User: The target is a SufE family protein from Proteiniphilum sp.: MTLKDYQDLFVDEFALFDQWSDKYNLLIEYADSSPRRLTQDLLRHRISNCLSRTYFRAENIDGMISIEGWSNSSIMHGLIVYIKKMFHNIPVQDLREVPIDFHVRSGLVDHVTPFRKAAILEIIERINVLLENKT

The starting binder is a nanobody: EVQLLESGGGLVQPGGSLRLSCAASGRTSSIVDSAWFRQAPGKERELVSEIDYDGSTLYADSVKGRFTISRDNSKNTLYLQMNSLKPEDTAVYYCNALVLFGEFIYEYWGQGTLVTVSS

Structure prediction before any mutation:
């Protein structure tokens, strides 16, 4: 699946539910899909605009996107799990061709609290800046 | 293992002050980050303040300038000085710690202490 395909899938899955409570339960199910592990190296990567403990790192490793993240909020952690599914081991150069817009197209950033919106935007920016780095 | 025990909650008038304490016991040398969270009735638990192992602090916007987090490593105690209290600060306040075991970090919670700001 391409980066565009993963983003379209997120938007389509969110659209299957009419109620926002059900959309949030989808994110909680993503959070519960794997063990929630926090490592010491991730502590340096706190998301500053979040009322939960949220850590997120995006790196360019040999031209590939590498994602790690953790939150003690099940909604934020579920979002991070899905972001990892979309972007982990995708070529950094794919970001030139496909803008990151799933969070806008799904309605997510317009529905969440201002603090969650700011946190989501900070996470997305950490991915986007990889295009600016030469590694 | 780490155990966290909060104290210092109570009833206070608007504009008043309280100091919360959190006594840590067990493997306290492995604590790498400490925080206060609060939960008002019917609301999600939210970060109030955090202090890392280097002493760097973070505050929720709603409490900046009114609350001060601090730590006394000789007593293994985390503090939250709460000044200029408002009815909106009414909540159960929880001590929280991140503890390093091997390569992984584990999160621990206290039992909570109630703060009520009411005239």
């Amino acid at each position: 699946m391409t980066l565009k395909d993963y983003q379209d899938l997120f938007v389509d899955e969110f659209a299957l539910f009419d109620q926002w409570s059900d959309k949030y339960n989808l994110l909680i199910e993503y959070a519960d899909s794997s063990p929630r592990r926090l490592t010491q190296d991730l502590l340096r990567h706190r998301i500053s605009n979040c009322l939960s403990r949220t850590y997120f790192r995006a790196e360019n490793i040999d031209g590939m996107i590498s994602i790690e993240g953790w939150s003690n909020s099940s909604i934020m952690h579920g979002l991070i799990v899905y972001i990892k599914k979309m972007f982990h081991n995708i070529p950094v150069q794919d970001l030139r061709e496909v803008p990151i817009d799933f969070h806008v197209r799904s309605g997510l950033v317009d529905h969440v609290t201002p603090f969650r919106k700011a946190a989501i935007l900070e996470i997305i920016e950490r991915i986007n800046v990889l295009l600016e780095n030469k590694t | 293992e780490v155990q966290l025990l909060e104290s210092g909650g109570g009833l206070v008038q608007p504009g008043g002050s309280l100091r919360l304490s959190c006594a840590a016991s067990g493997r306290t040398s492995s604590i790498v980050d400490s925080a206060w969270f609060r939960q008002a009735p019917g609301k999600e638990r939210e970060l109030v303040s955090e202090i890392d192992y280097d002493g760097s602090t973070l505050y929720a916007d709603s409490v900046k300038g009114r609350f001060t987090i601090s730590r006394d490593n000789s007593k293994n105690t985390l503090y939250l000085q709460m000044n200029s209290l408002k009815p909106e600060d009414t909540a159960v306040y929880y001590c929280n710690a991140l503890v390093l075991f091997g390569e992984f970090i584990y999160e621990y919670w206290g039992q909570g202490t109630l703060v009520t700001v009411s005239s």

Where do they meet?

Advisor: Nothing here is measured; structures and outcomes are all predictions. Numbering runs sequentially along each chain, without an antibody scheme.

The site is mostly loops and rich in arginine. Target R53 forms salt bridges with binder D33, E50 and E107. CDR3 lies along target R37 to L43, while the framework meets target L51 and R116.

User: What do the binder replacements L58->R and E103->I do?

Advisor: L58 in CDR2 grazes target R46 and S48; E103 in CDR3 skims target L38, T39 and Q40. Computed binding goes up, making this mutant the incumbent, the design to build on. R58 rests against target R46 despite their like charges, and I103 stays peripheral, so the contacts leave the gain unexplained.

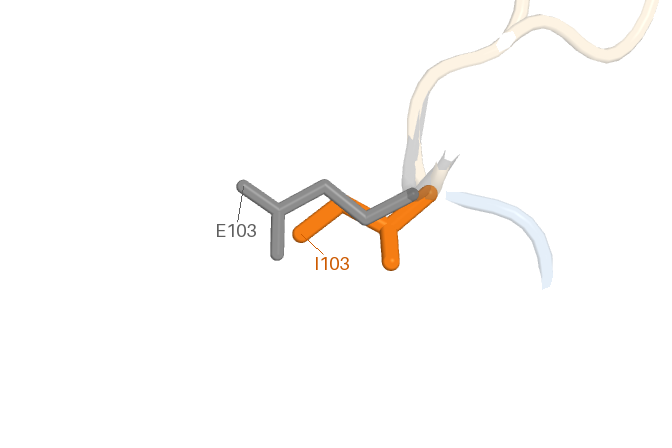
E103->I is shown with the old side chain gray and the new orange; target residues, blue elsewhere, are too distant to draw. The close-ups each come from a single predicted structure, whose polar contacts are dashed; the text goes by what most predictions agree on, which may be fewer bonds.

User: And E50->R with I103->S?

Advisor: E50 in CDR2 bridges target R46 and R53, while I103 makes little contact. The mutant is predicted to bind more weakly, so the incumbent stays. S103 remains marginal, but R50 puts positive charge beside both arginines, probably turning attraction into repulsion.

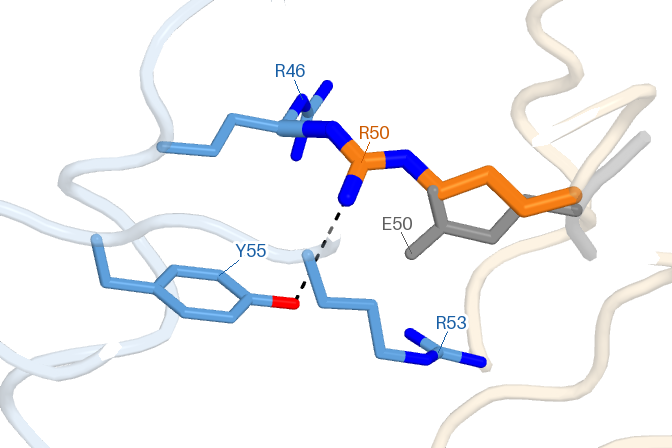
E50->R is shown with target R46, R53 and Y55.

User: What about S34->L and Y106->M?

Advisor: S34 in CDR1 brushes target R53, and Y106 has no lasting partner. Computed binding is essentially unchanged, and neither replacement is kept. The new side chains engage no further, which may explain the tolerance.

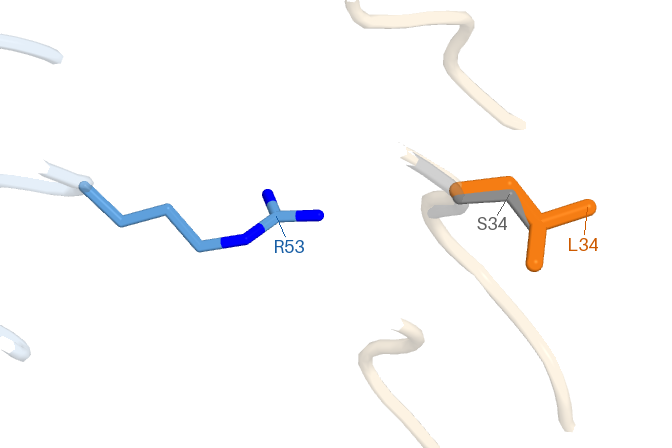
S34->L appears beside target R53.

User: How do F104->Y and I105->T fare?

Advisor: F104 lies against target R37 and T39. I105 shares a backbone hydrogen bond with target L38 and nestles among target L38, T39, Q40 and L43. The modelled interface deteriorates sharply. Y104 keeps its partners, but T105 holds only target L38, suggesting that polar threonine suits this partly hydrophobic niche poorly.

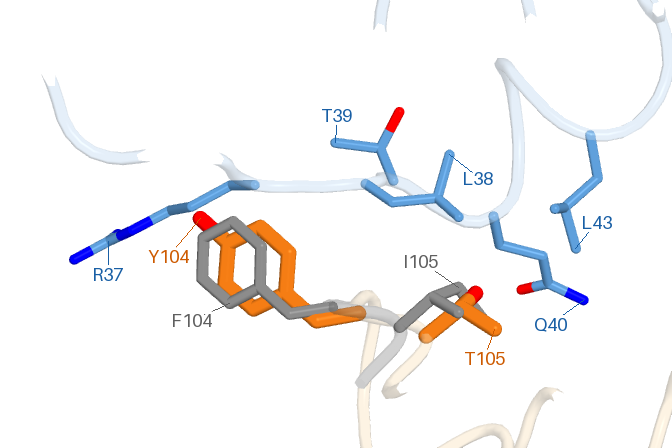
I105->T and F104->Y are shown with target R37, L38, T39, Q40 and L43.

User: What of L100->F and I105->F?

Advisor: L100 leans on target Q40, and I105 fills the neighbouring niche. Computed binding falls steeply. The mutant cannot be placed reliably; the rings may be too bulky, though neither can be blamed alone.

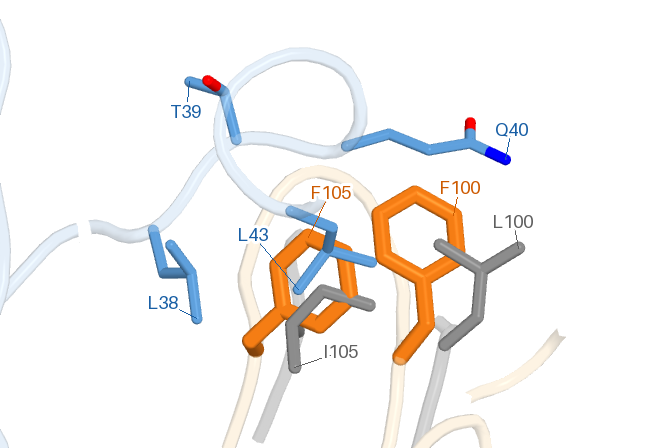
I105->F and L100->F appear with target L38, T39, Q40 and L43.

User: And A35->L with E107->V?

Advisor: A35 grazes target R53, whereas E107 pairs with that arginine and hydrogen-bonds to target N72. These replacements are expected to reduce affinity greatly. No dependable arrangement emerges. Valine cannot supply those polar bonds, and leucine might crowd the arginine's surroundings.

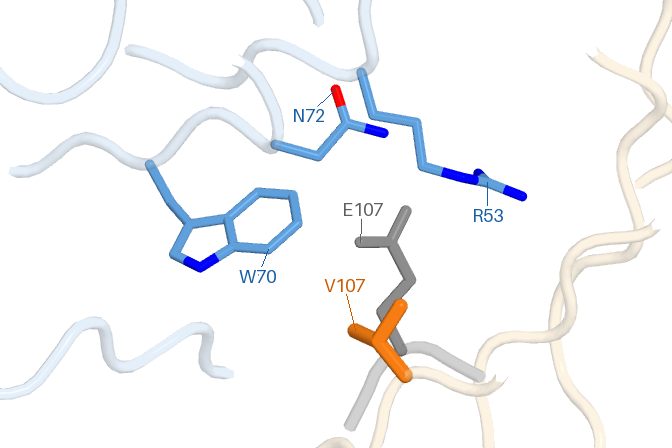
E107->V is overlaid on the incumbent's pose, with target R53, W70 and N72.

User: What happens with I103->N and I105->S?

Advisor: I103 skims target L38 to Q40, where I105 sits snugly. This mutant badly underperforms in silico. Its placement is uncertain, but serine is plausibly too small and polar for the niche.

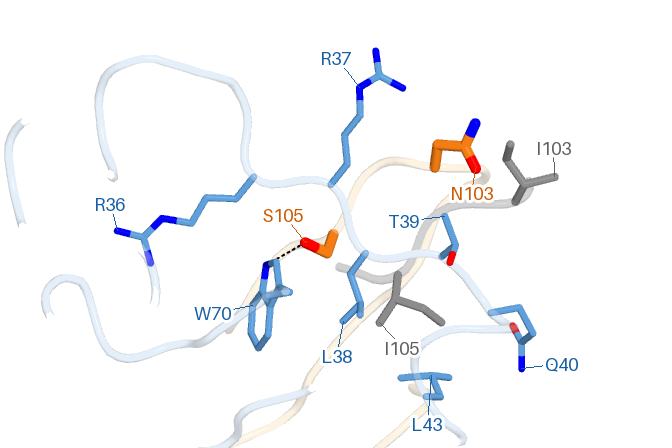
I105->S and I103->N are shown with target R36 to Q40, L43 and W70.

User: How about L100->A and F104->D?

Advisor: L100 contacts target Q40, and F104 covers target R37 and T39. The mutant is predicted to bind more tightly and becomes the incumbent. D104 forms a salt bridge with target R37, while A100 hardly reaches target Q40. The binder backbone at G102 and I103 now hydrogen-bonds to that glutamine, and binder E107 meets target W70. Charge pairing and room for the loop to settle may both contribute.

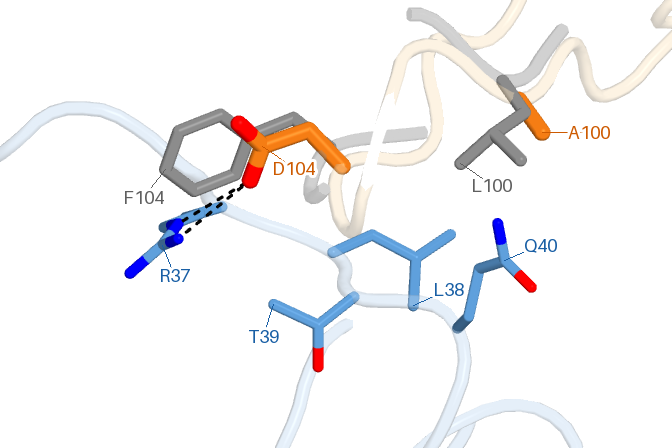
F104->D and L100->A appear with target R37, L38, T39 and Q40.

User: What does A35->L do alongside I103->N?

Advisor: A35 sits at the edge of target R53, and I103 bonds backbone to backbone with target Q40. Computed binding drops far below the incumbent's. N103 keeps that bond and adds target T39, while L35 presses against target R53. However, binder F37, E44 and E46 lose target R53, R116 and L51, respectively. The larger leucine may push the framework away.

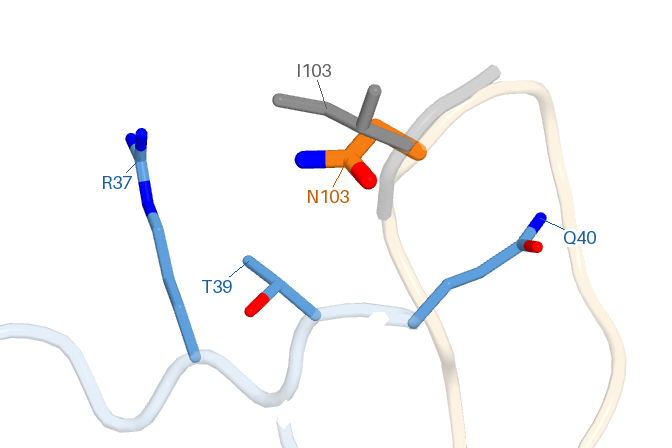
I103->N is shown with target R37, T39 and Q40.

User: And E50->K with N96->Q?

Advisor: E50 pairs with target R46 and R53, and N96 hydrogen-bonds to the latter. The modelled interface deteriorates severely, leaving no trustworthy geometry. Lysine probably repels the arginines, and the longer glutamine may misplace the hydrogen bond.

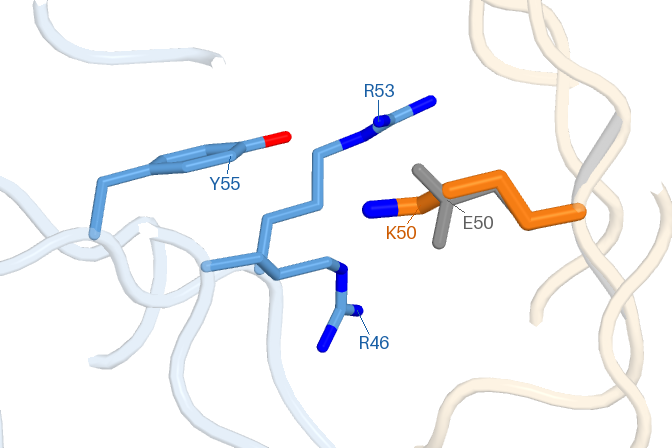
E50->K is overlaid on the incumbent's pose, with target R46, R53 and Y55.

User: What follows from I103->D and D104->F?

Advisor: I103 holds target Q40 through the backbone, and D104 pairs with target R37. Computed binding goes down. D103 preserves the backbone bond, but F104 trades the salt bridge for packing against target R37 and T39, and binder E107 loses target W70. This suggests that an acid is more useful at 104 than at 103.

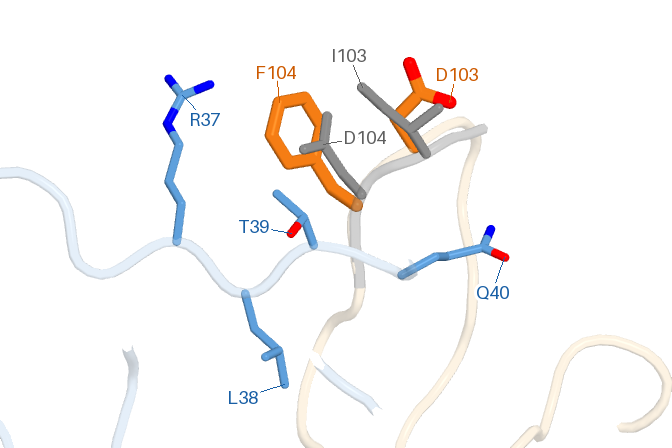
D104->F and I103->D appear with target R37, L38, T39 and Q40.

User: How do V32->I and A35->G compare?

Advisor: These CDR1 residues lightly touch target L43 and R53, respectively. The mutant underperforms the incumbent in silico. I32 sits more firmly against target L43, and binder R58 hydrogen-bonds to the backbone of target S48. G35 stays marginal, but binder E107 loses its salt bridge to target R53, perhaps outweighing those gains.

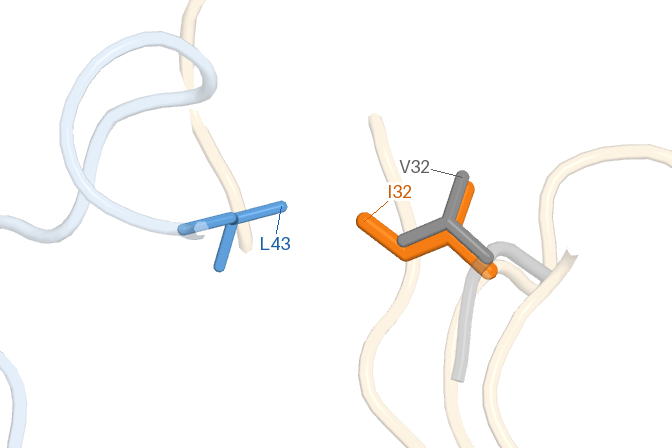
V32->I is shown beside target L43.

User: What about E50->T and L98->I?

Advisor: E50 bridges target R46 and R53; L98 lies against target L38 and R53. Much weaker binding is predicted. The new contacts are uncertain, but losing the charge is a likely cause, and isoleucine's different branching could add to it.

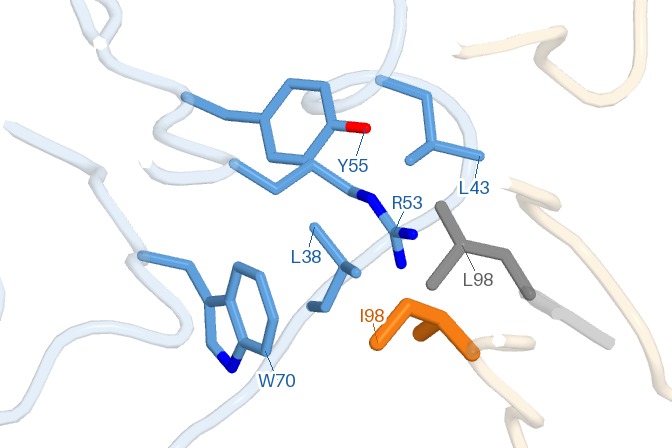
L98->I appears among target L38, L43, R53, Y55 and W70.

User: And D104->P with I105->L?

Advisor: D104 pairs with target R37, and I105 occupies the niche by target L38. Computed binding holds about level, so the incumbent stays. L105 retains isoleucine's contacts. The salt bridge disappears, as do the backbone bonds to target Q40 and binder F37's contact with target R53. Binder Y53 newly meets target L43 and R44, possibly compensating.

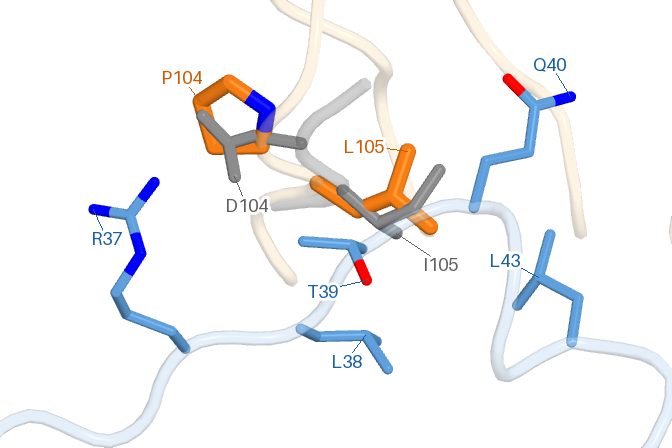
I105->L and D104->P are shown with target R37, L38, T39, Q40 and L43.

User: What do E50->H and I105->F do?

Advisor: E50 engages target R46 and R53, while I105 sits between target L38 and L43. The pair is expected to reduce affinity sharply. No convincing fit emerges; histidine lacks the negative charge, and phenylalanine may overfill the niche.

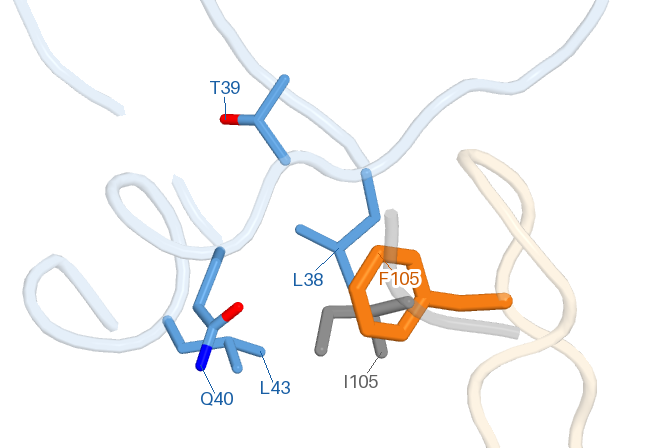
I105->F appears with target L38, T39, Q40 and L43.

User: How about Y53->K and I105->V?

Advisor: Binder Y53 has no stable partner in the incumbent; I105 contacts target L38, T39, Q40 and L43. The modelled interface improves, and both replacements are kept. V105 preserves those contacts and the backbone bond, K53 stays unengaged, and binder A100 settles against target Q40. Compact valine may let the loop sit closer, though the two effects cannot be separated.

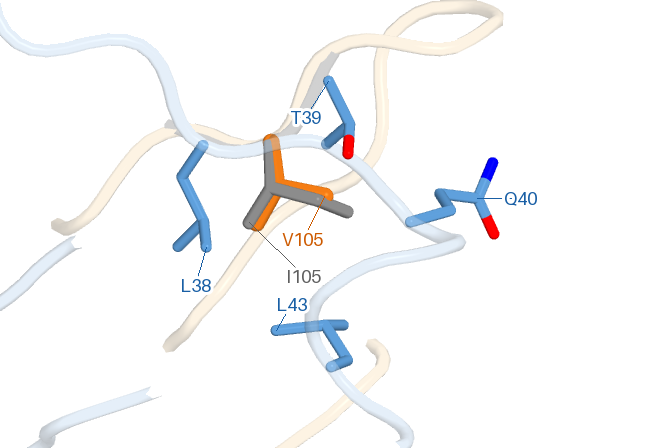
I105->V is shown with target L38, T39, Q40 and L43.

User: And E50->A with L98->Y?

Advisor: E50 bridges target R46 and R53, and L98 touches target L38 and R53. Computed binding goes down steeply. Y98 additionally reaches target L43, Y55 and W70, but A50 makes no lasting contact, and binder E107 loses its salt bridge and its contact with target W70. Extra packing apparently cannot replace the lost charge pairs.

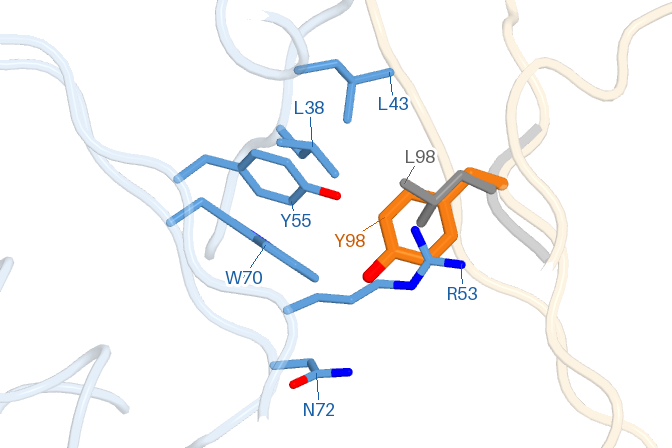
L98->Y appears among target L38, L43, R53, Y55, W70 and N72.

User: Which design is best overall?

Advisor: The one carrying Y53->K, L58->R, L100->A, E103->I, F104->D and I105->V. Its interface is modelled with confidence, and it is predicted to bind far more tightly than the start.

Its sequence is: EVQLLESGGGLVQPGGSLRLSCAASGRTSSIVDSAWFRQAPGKERELVSEIDKDGSTRYADSVKGRFTISRDNSKNTLYLQMNSLKPEDTAVYYCNALVAFGIDVYEYWGQGTLVTVSS

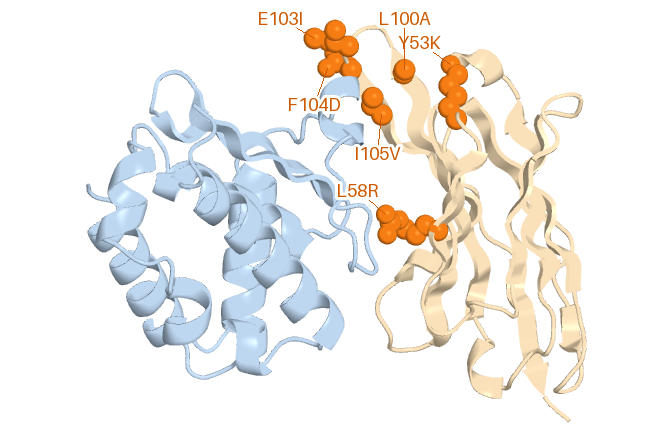
The whole final complex is shown with the target pale blue, the binder pale orange and side chains differing from the start as orange spheres.

User: What does this target want from a binder?

Advisor: The predictions favor acids facing its arginines: binder D33, E50 and E107 around target R53, with E50 also reaching target R46, and binder E44 opposite target R116. Binder D104 suits target R37, although one mutant does comparably without it.

They also favor a CDR3 whose backbone bonds to target L38 and Q40, with an aliphatic valine, isoleucine or leucine at binder position 105. The best design has small A100, keeps N96 and L98 beside target R53, and holds its framework against target L51.

Mutants that lose binder E50 or E107, put polar or aromatic side chains at 105, or place leucine at 35 are all predicted to bind more weakly. Those choices look best avoided, though each appears only alongside another replacement.